The surface this binder covers is made of loops, on an IPT/TIG domain-containing protein from Rhizobium. Two neighboring stretches present leucine, phenylalanine and methionine side chains, with a lysine and the chain's last valine alongside. All structures and binding outcomes here come from computer prediction, not from measurement.

The target sequence: MSKDKAEAEVKIDSLDPDPVEAPLFANKNFKIVGHGFSNKDLEVFISTDKKGSNKISEIKMSIDGHTTTTDDFLMVIAKPELGAPMKTVLWVAVELNGKFQDAKEGFKVV

The starting binder: SADAVVRRLEEEADDPDQRRFVRRNRDRLRRFVEKHLAAGESEESLFLYLKRNIREGVRQEREAAQ

Co-folded model of the target and the binder:
Amino acid sequence: MSKDKAEAEVKIDSLDPDPVEAPLFANKNFKIVGHGFSNKDLEVFISTDKKGSNKISEIKMSIDGHTTTTDDFLMVIAKPELGAPMKTVLWVAVELNGKFQDAKEGFKVV
Amino acid sequence: SADAVVRRLEEEADDPDQRRFVRRNRDRLRRFVEKHLAAGESEESLFLYLKRNIREGVRQEREAAQ
């Protein structure tokens, strides 16, 4: 909201690993590196685009172990289910209070 | 055929939990296999892929329920 004119409060610099290769039906843990991850009310999801406009509900995402007390990285878990886009590169996206912040290309269901 | 792959997944399941997973998801698995066969993937590769992923997914679910 207040950052619309300059930059978002949450920024994704890189994914570890890059790309993230996630299996169907099972958990994949990975790290998101950047800034702003100590904010509360973060949502992490997989999107088809760089604007976070199309959340892929068939890829379940959660923040691992309440790592949100660390501002410069976030540990997350992805679990792709049937219907998830396969073998195409997708975007890891973050919202703060429902407002899109940033996205990074580099997620694939394998 | 996609039905053949799904039937094989059920018949060759390692345990009752995997068999239930396949039965619970039969129609969705069939549609998944149909789509990937149409894209040129082989029945054998799809079977092996799905069996491996079902095995791991069921294993994780079982451990989480302890």

The binder meets the target mainly through its second and third helices. Each variant is compared with the parent sequence, meaning the best design up to that point. Replacements are always in the binder, and the residues they touch are the target's.

The first variant combines F32H and G57I. F32, in helix 2, rests against the target's L24, L82 and M86, while G57, in helix 3, grazes F25 and A26. With these replacements, the complex is predicted to form far less readily, and no reliable pose emerges. Lost hydrophobic contact or crowding by isoleucine could be responsible, and the starting design remains the parent sequence.

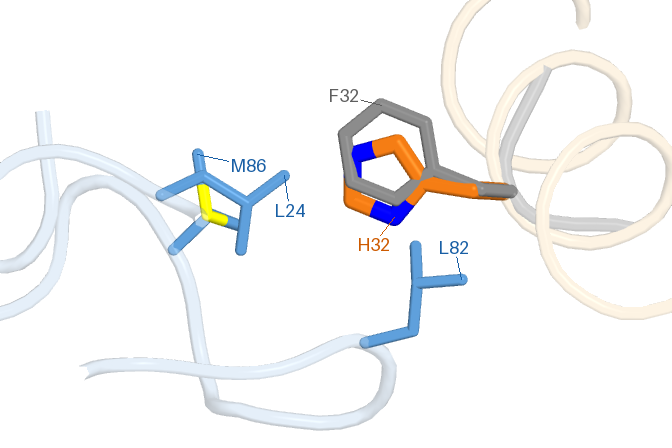
F32H laid onto the parent's pose near L24, L82 and M86, with the old side chain gray, the new one orange and target residues blue. These views use one predicted model apiece and draw its polar contacts as dashes; only those that persist from model to model count as bonds in the text.

Next, F32H comes with D3A and H36Q. D3, in helix 1, has no lasting target contact, and H36, a turn beyond F32, only brushes M86. Predicted binding improves, and this becomes the parent sequence. H32 keeps L82 and M86 but lets go of L24, Q36 settles against M86, and A3 stays clear. The credit cannot be divided, but histidine evidently can fit, which casts suspicion on G57I in the previous variant.

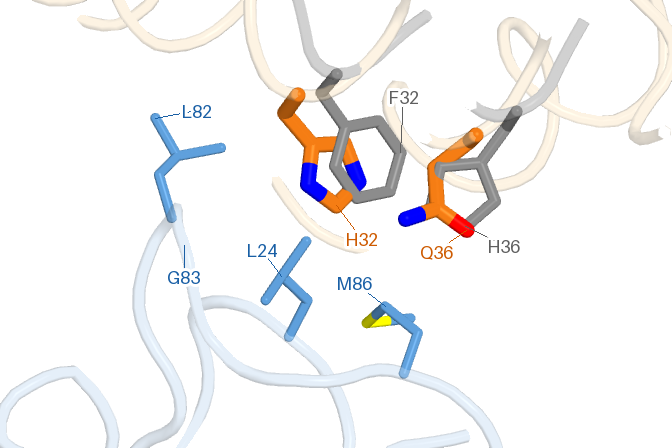
F32H and H36Q with the target's L24, L82, G83 and M86.

In helix 3, S45E and Y49M replace a serine with no steady contact and a tyrosine that lies against L24, M86 and V110, hydrogen bonding to the L24 and V110 backbones. The predicted effect on binding is strongly positive, and both are carried forward. E45 forms a salt bridge with K87, M49 nestles among M86, K87 and V110, and H32 gains L24 and a hydrogen bond to the G83 backbone. Flexible methionine may let the helices seat better while glutamate answers the lysine's charge.

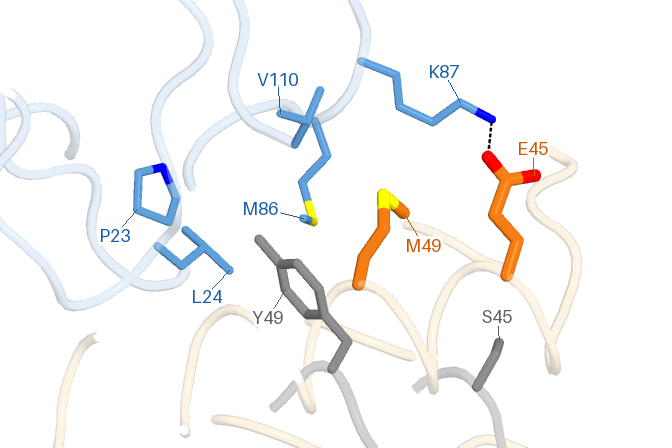
Y49M and S45E with the target's P23, L24, M86, K87 and V110.

E41W changes the loop residue that leans on K87 and forms a salt bridge with it, and G57Y adds a ring beside F25 and A26. This variant brings a large loss in predicted affinity and is dropped. W41 touches M86 and K87, and Y57 touches F25, but the salt bridge goes, as does the binder's N53 hydrogen bond to L24. Both enlargements of G57 have now accompanied steep losses, suggesting little room there.

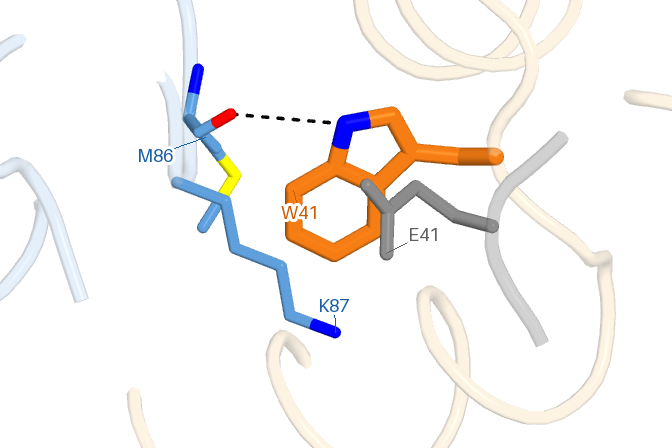
E41W beside the target's M86 and K87.

F21L shrinks a helix 2 ring that rests on F25, and L50K puts a charge in helix 3 where leucine skims L24 and F25. If the binder takes both, the complex is expected to form far less readily, so the parent stays. No dependable pose is found. Burying a lysine near these oily side chains would be costly, though this pair alone cannot assign blame.

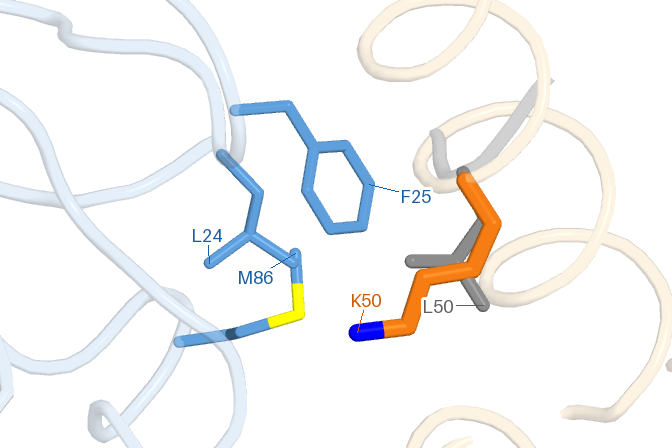
L50K laid onto the parent's pose near the target's L24, F25 and M86.

H32Y and K35L alter two helix 2 residues that hydrogen bond to the G83 backbone, with H32 also contacting L24, L82 and M86. Modelled binding is sharply reduced, and neither is kept. Y32 touches only L82 and G83, L35 has no stable contact, and the binder's E45 loses its salt bridge. Giving up both backbone bonds probably loosens the hold on this loop.

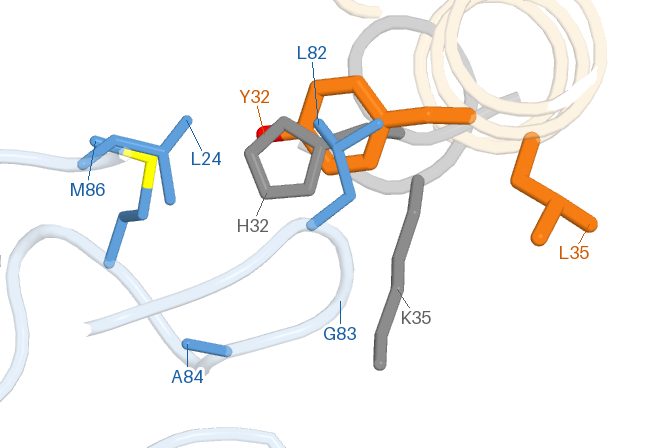
H32Y and K35L with the target's L24, L82, G83, A84 and M86.

R28P replaces a helix 2 arginine lying on L82, while M49Y restores tyrosine where methionine meets M86, K87 and V110. The computed effect on binding is negative, leaving the parent in place. P28 still touches L82. Y49 regains its backbone hydrogen bonds but lacks the M86 and K87 contacts, and H32 loses its bond to G83. The rigid ring may keep helix 2 from seating closely.

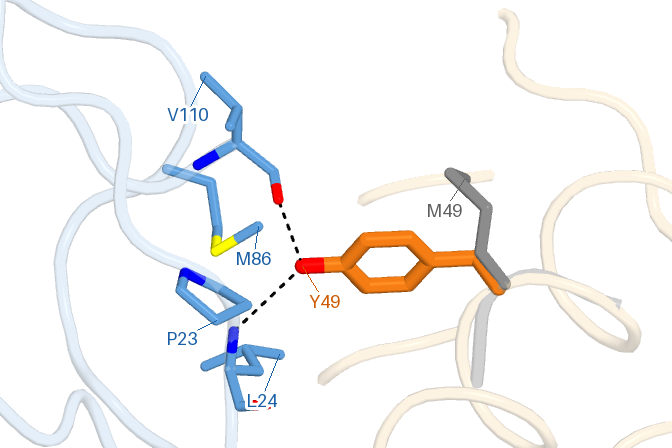
M49Y near the target's P23, L24, M86 and V110, with the old binder laid onto the new pose.

R28P appears again, now with E41Q, which removes the charge from the loop glutamate paired with K87. The result is a predicted affinity gain and a new parent sequence. P28 barely reaches L82. Q41 still leans on K87 and hydrogen bonds to the M86 backbone, Q36 bonds to the A84 and M86 backbones, and L50 meets M86. Glutamine can donate a hydrogen bond where glutamate cannot, which may help. Since proline is tolerated here, M49Y looks the likelier cause of the previous loss.

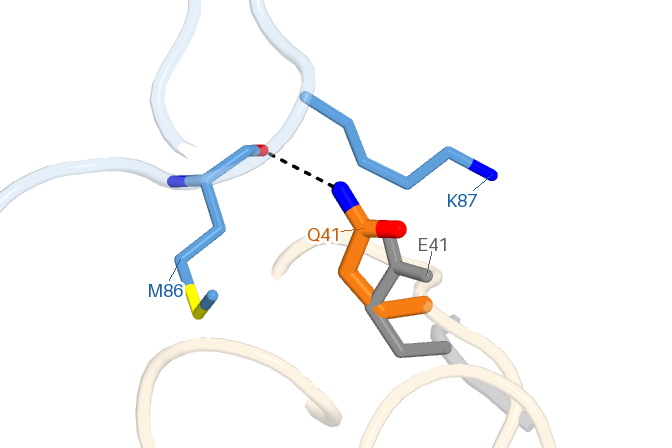
E41Q beside the target's M86 and K87.

L29F and L46Y enlarge two leucines at the fringe of the contact, L29 in helix 2 near F25 and L82, and L46 in helix 3 near M86. With both, the complex is predicted to form much less readily, and they are discarded. No trustworthy pose remains to inspect, but the rings may crowd the packing between the binder's helices.

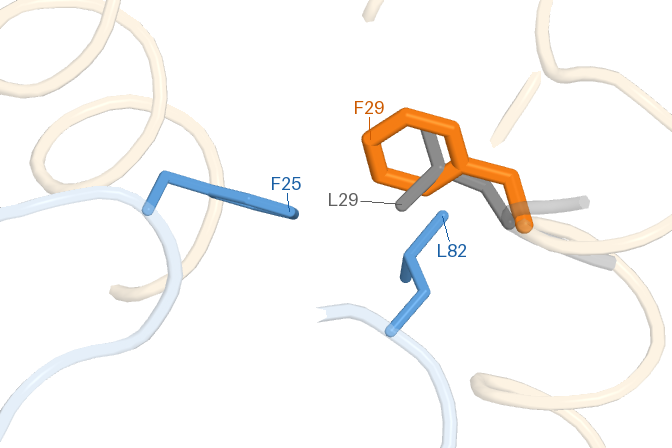
L29F with the target's F25 and L82.

R52M and N53D change neighbors in helix 3. Both original residues hydrogen bond to the V110 backbone, and N53 also bonds to the L24 backbone and sits against P23, L24 and F25. Predicted binding is reduced, so the parent stands. M52 loses steady contact, while D53 keeps everything except the V110 bond. Neither new side chain is a good donor for the backbone oxygens at the target's end.

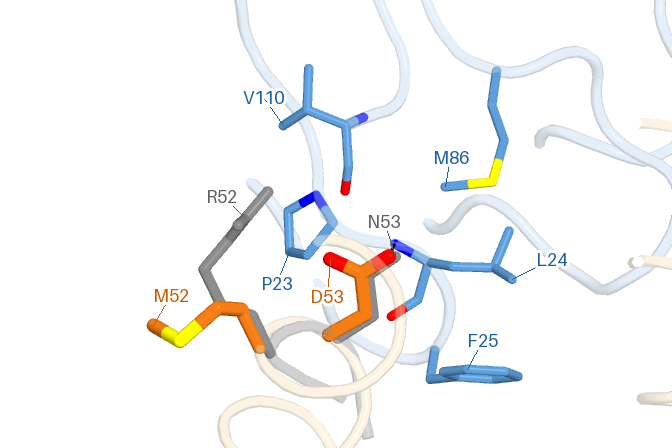
N53D and R52M with the target's P23, L24, F25, M86 and V110.

V6L, in helix 1 and away from the target, is paired with R52Q, which shortens the residue reaching V110. The modelled effect on binding is negative, and the variant is set aside. Neither new residue holds a contact, and N53 loses its bond to L24. Arginine's reach and charge may suit the target's terminus, though V6L could also contribute.

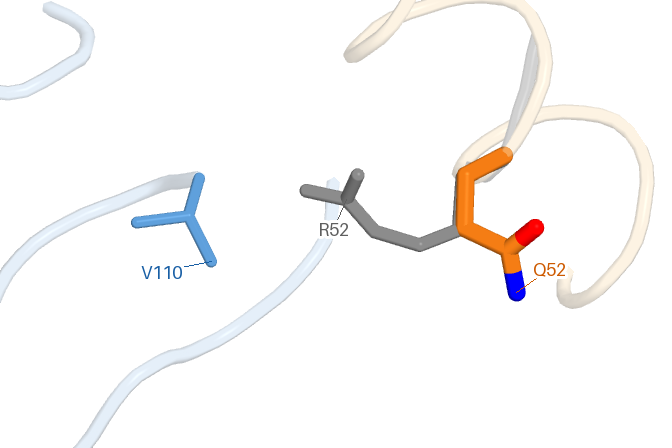
R52Q near the target's V110.

F21L returns at the position facing F25, together with E45N, which replaces a salt bridge partner of K87. Predicted affinity is about level, and the parent is retained. L21 still rests on F25, while N45 only grazes K87. Unless the effects cancel, neither the ring nor this salt bridge is essential, and L50K becomes the main suspect in the earlier F21L variant.

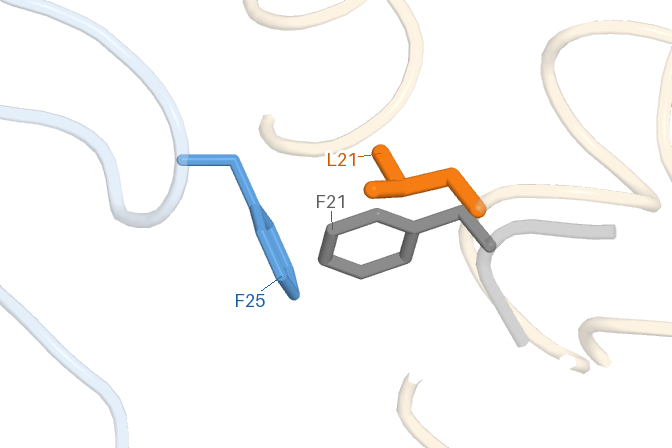
F21L beside the target's F25.

H32T shortens the residue spanning L24, L82, G83 and M86, and M49W enlarges the one among M86, K87 and V110. With this pair, the complex is expected to form far less readily, and the parent is unchanged. There is no convincing pose. Threonine may fall short of G83, tryptophan may overfill its site, or both.

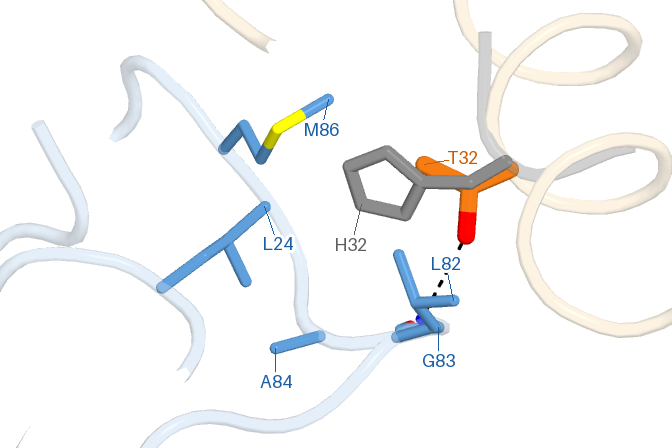
H32T with the target's L24, L82, G83, A84 and M86.

N53D, at the residue bonded to the L24 and V110 backbones, is now joined by I54A, which trims its neighbor on F25. Computed binding is reduced, and neither is adopted. D53 again lacks the V110 bond, while A54 still touches F25. The repeat points toward a need for asparagine's amide, although alanine's smaller surface may cost something too.

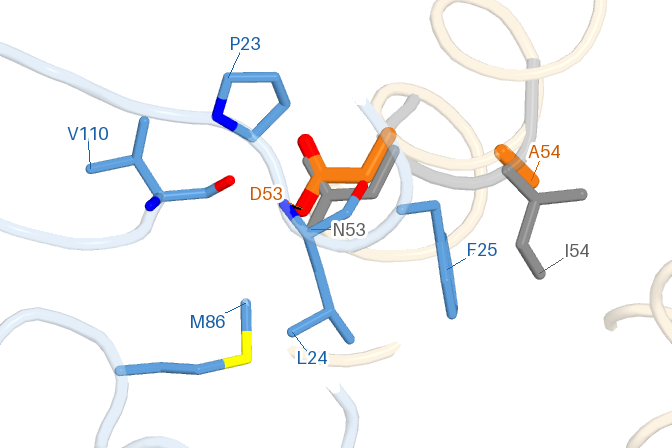
N53D and I54A with the target's P23, L24, F25, M86 and V110.

F21Y adds a hydroxyl to the ring on F25, and H32S removes the ring that bonds to G83. The predicted effect on binding is strongly negative, so the parent stays. No pose is reliable enough to explain it, but serine, like threonine, could leave a gap between the target's loops.

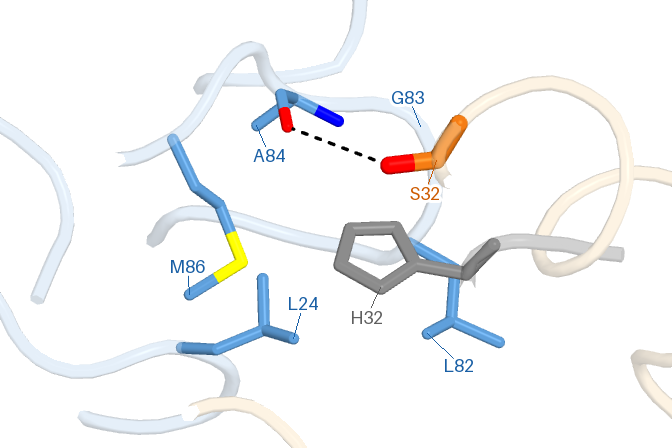
H32S with the target's L24, L82, G83, A84 and M86.

L29I reshapes the leucine skimming F25 and L82, while M49I puts a branched side chain against M86, K87 and V110. This variant shows a predicted affinity loss and is not kept. I29 makes firmer contact with L82, but I49 no longer reaches M86. Like the tyrosine result, this suggests that methionine's long, pliable chain fits especially well.

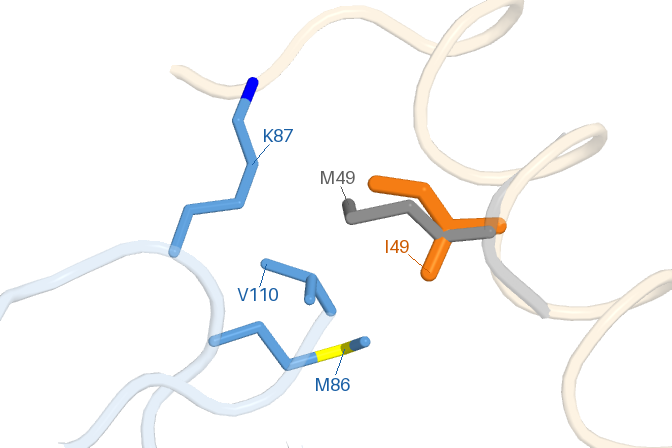
M49I with the target's M86, K87 and V110.

F21H and I54P replace two hydrophobic residues lying on F25, and L29I alters a third close by. If the binder takes all three, the complex is predicted to form far less readily, and the parent is kept. No credible pose appears. Proline may break helix 3, and histidine offers F25 a more polar partner, but their effects cannot be separated.

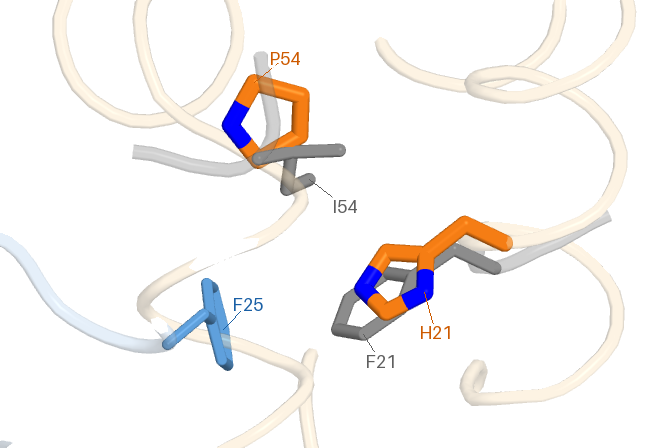
F21H and I54P laid onto the parent's pose beside the target's F25.

The best design overall carries D3A, R28P, F32H, H36Q, E41Q, S45E and Y49M. Its predicted binding is far better than the starting design's, and its interface is modelled with confidence.

Its sequence: SAAAVVRRLEEEADDPDQRRFVRRNRDPLRRHVEKQLAAGQSEEELFLMLKRNIREGVRQEREAAQ

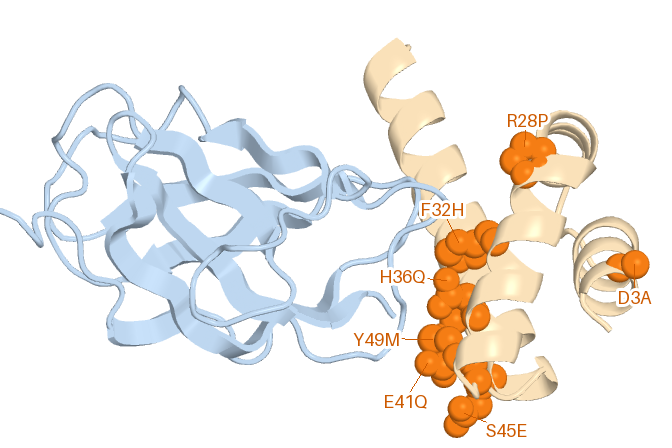
The final complex, with the target pale blue, the binder pale orange and side chains that differ from the start as orange spheres.

For this target, the predictions favor hydrophobic cover for the loops' side chains and hydrogen bonds to their backbone. On the binder, that means F21 (or leucine) and I54 against F25, with M49 and L50 against M86. H32 spans L24, L82 and M86 and joins K35 in bonding to G83, while Q36 and Q41 bond to the backbone around A84 and M86. R52 and N53 hold V110, with N53 also anchoring L24, and E56 and Q60 cover the edge at A26 and N27. E45 pairs with K87 but appears replaceable.

The predictions disfavor variants with bulk at 57, rings at 29 and 46, lysine at 50, aspartate at 53 or proline at 54, and those that give up H32, M49 or R52. Because replacements always came in groups, each of these preferences is an inference.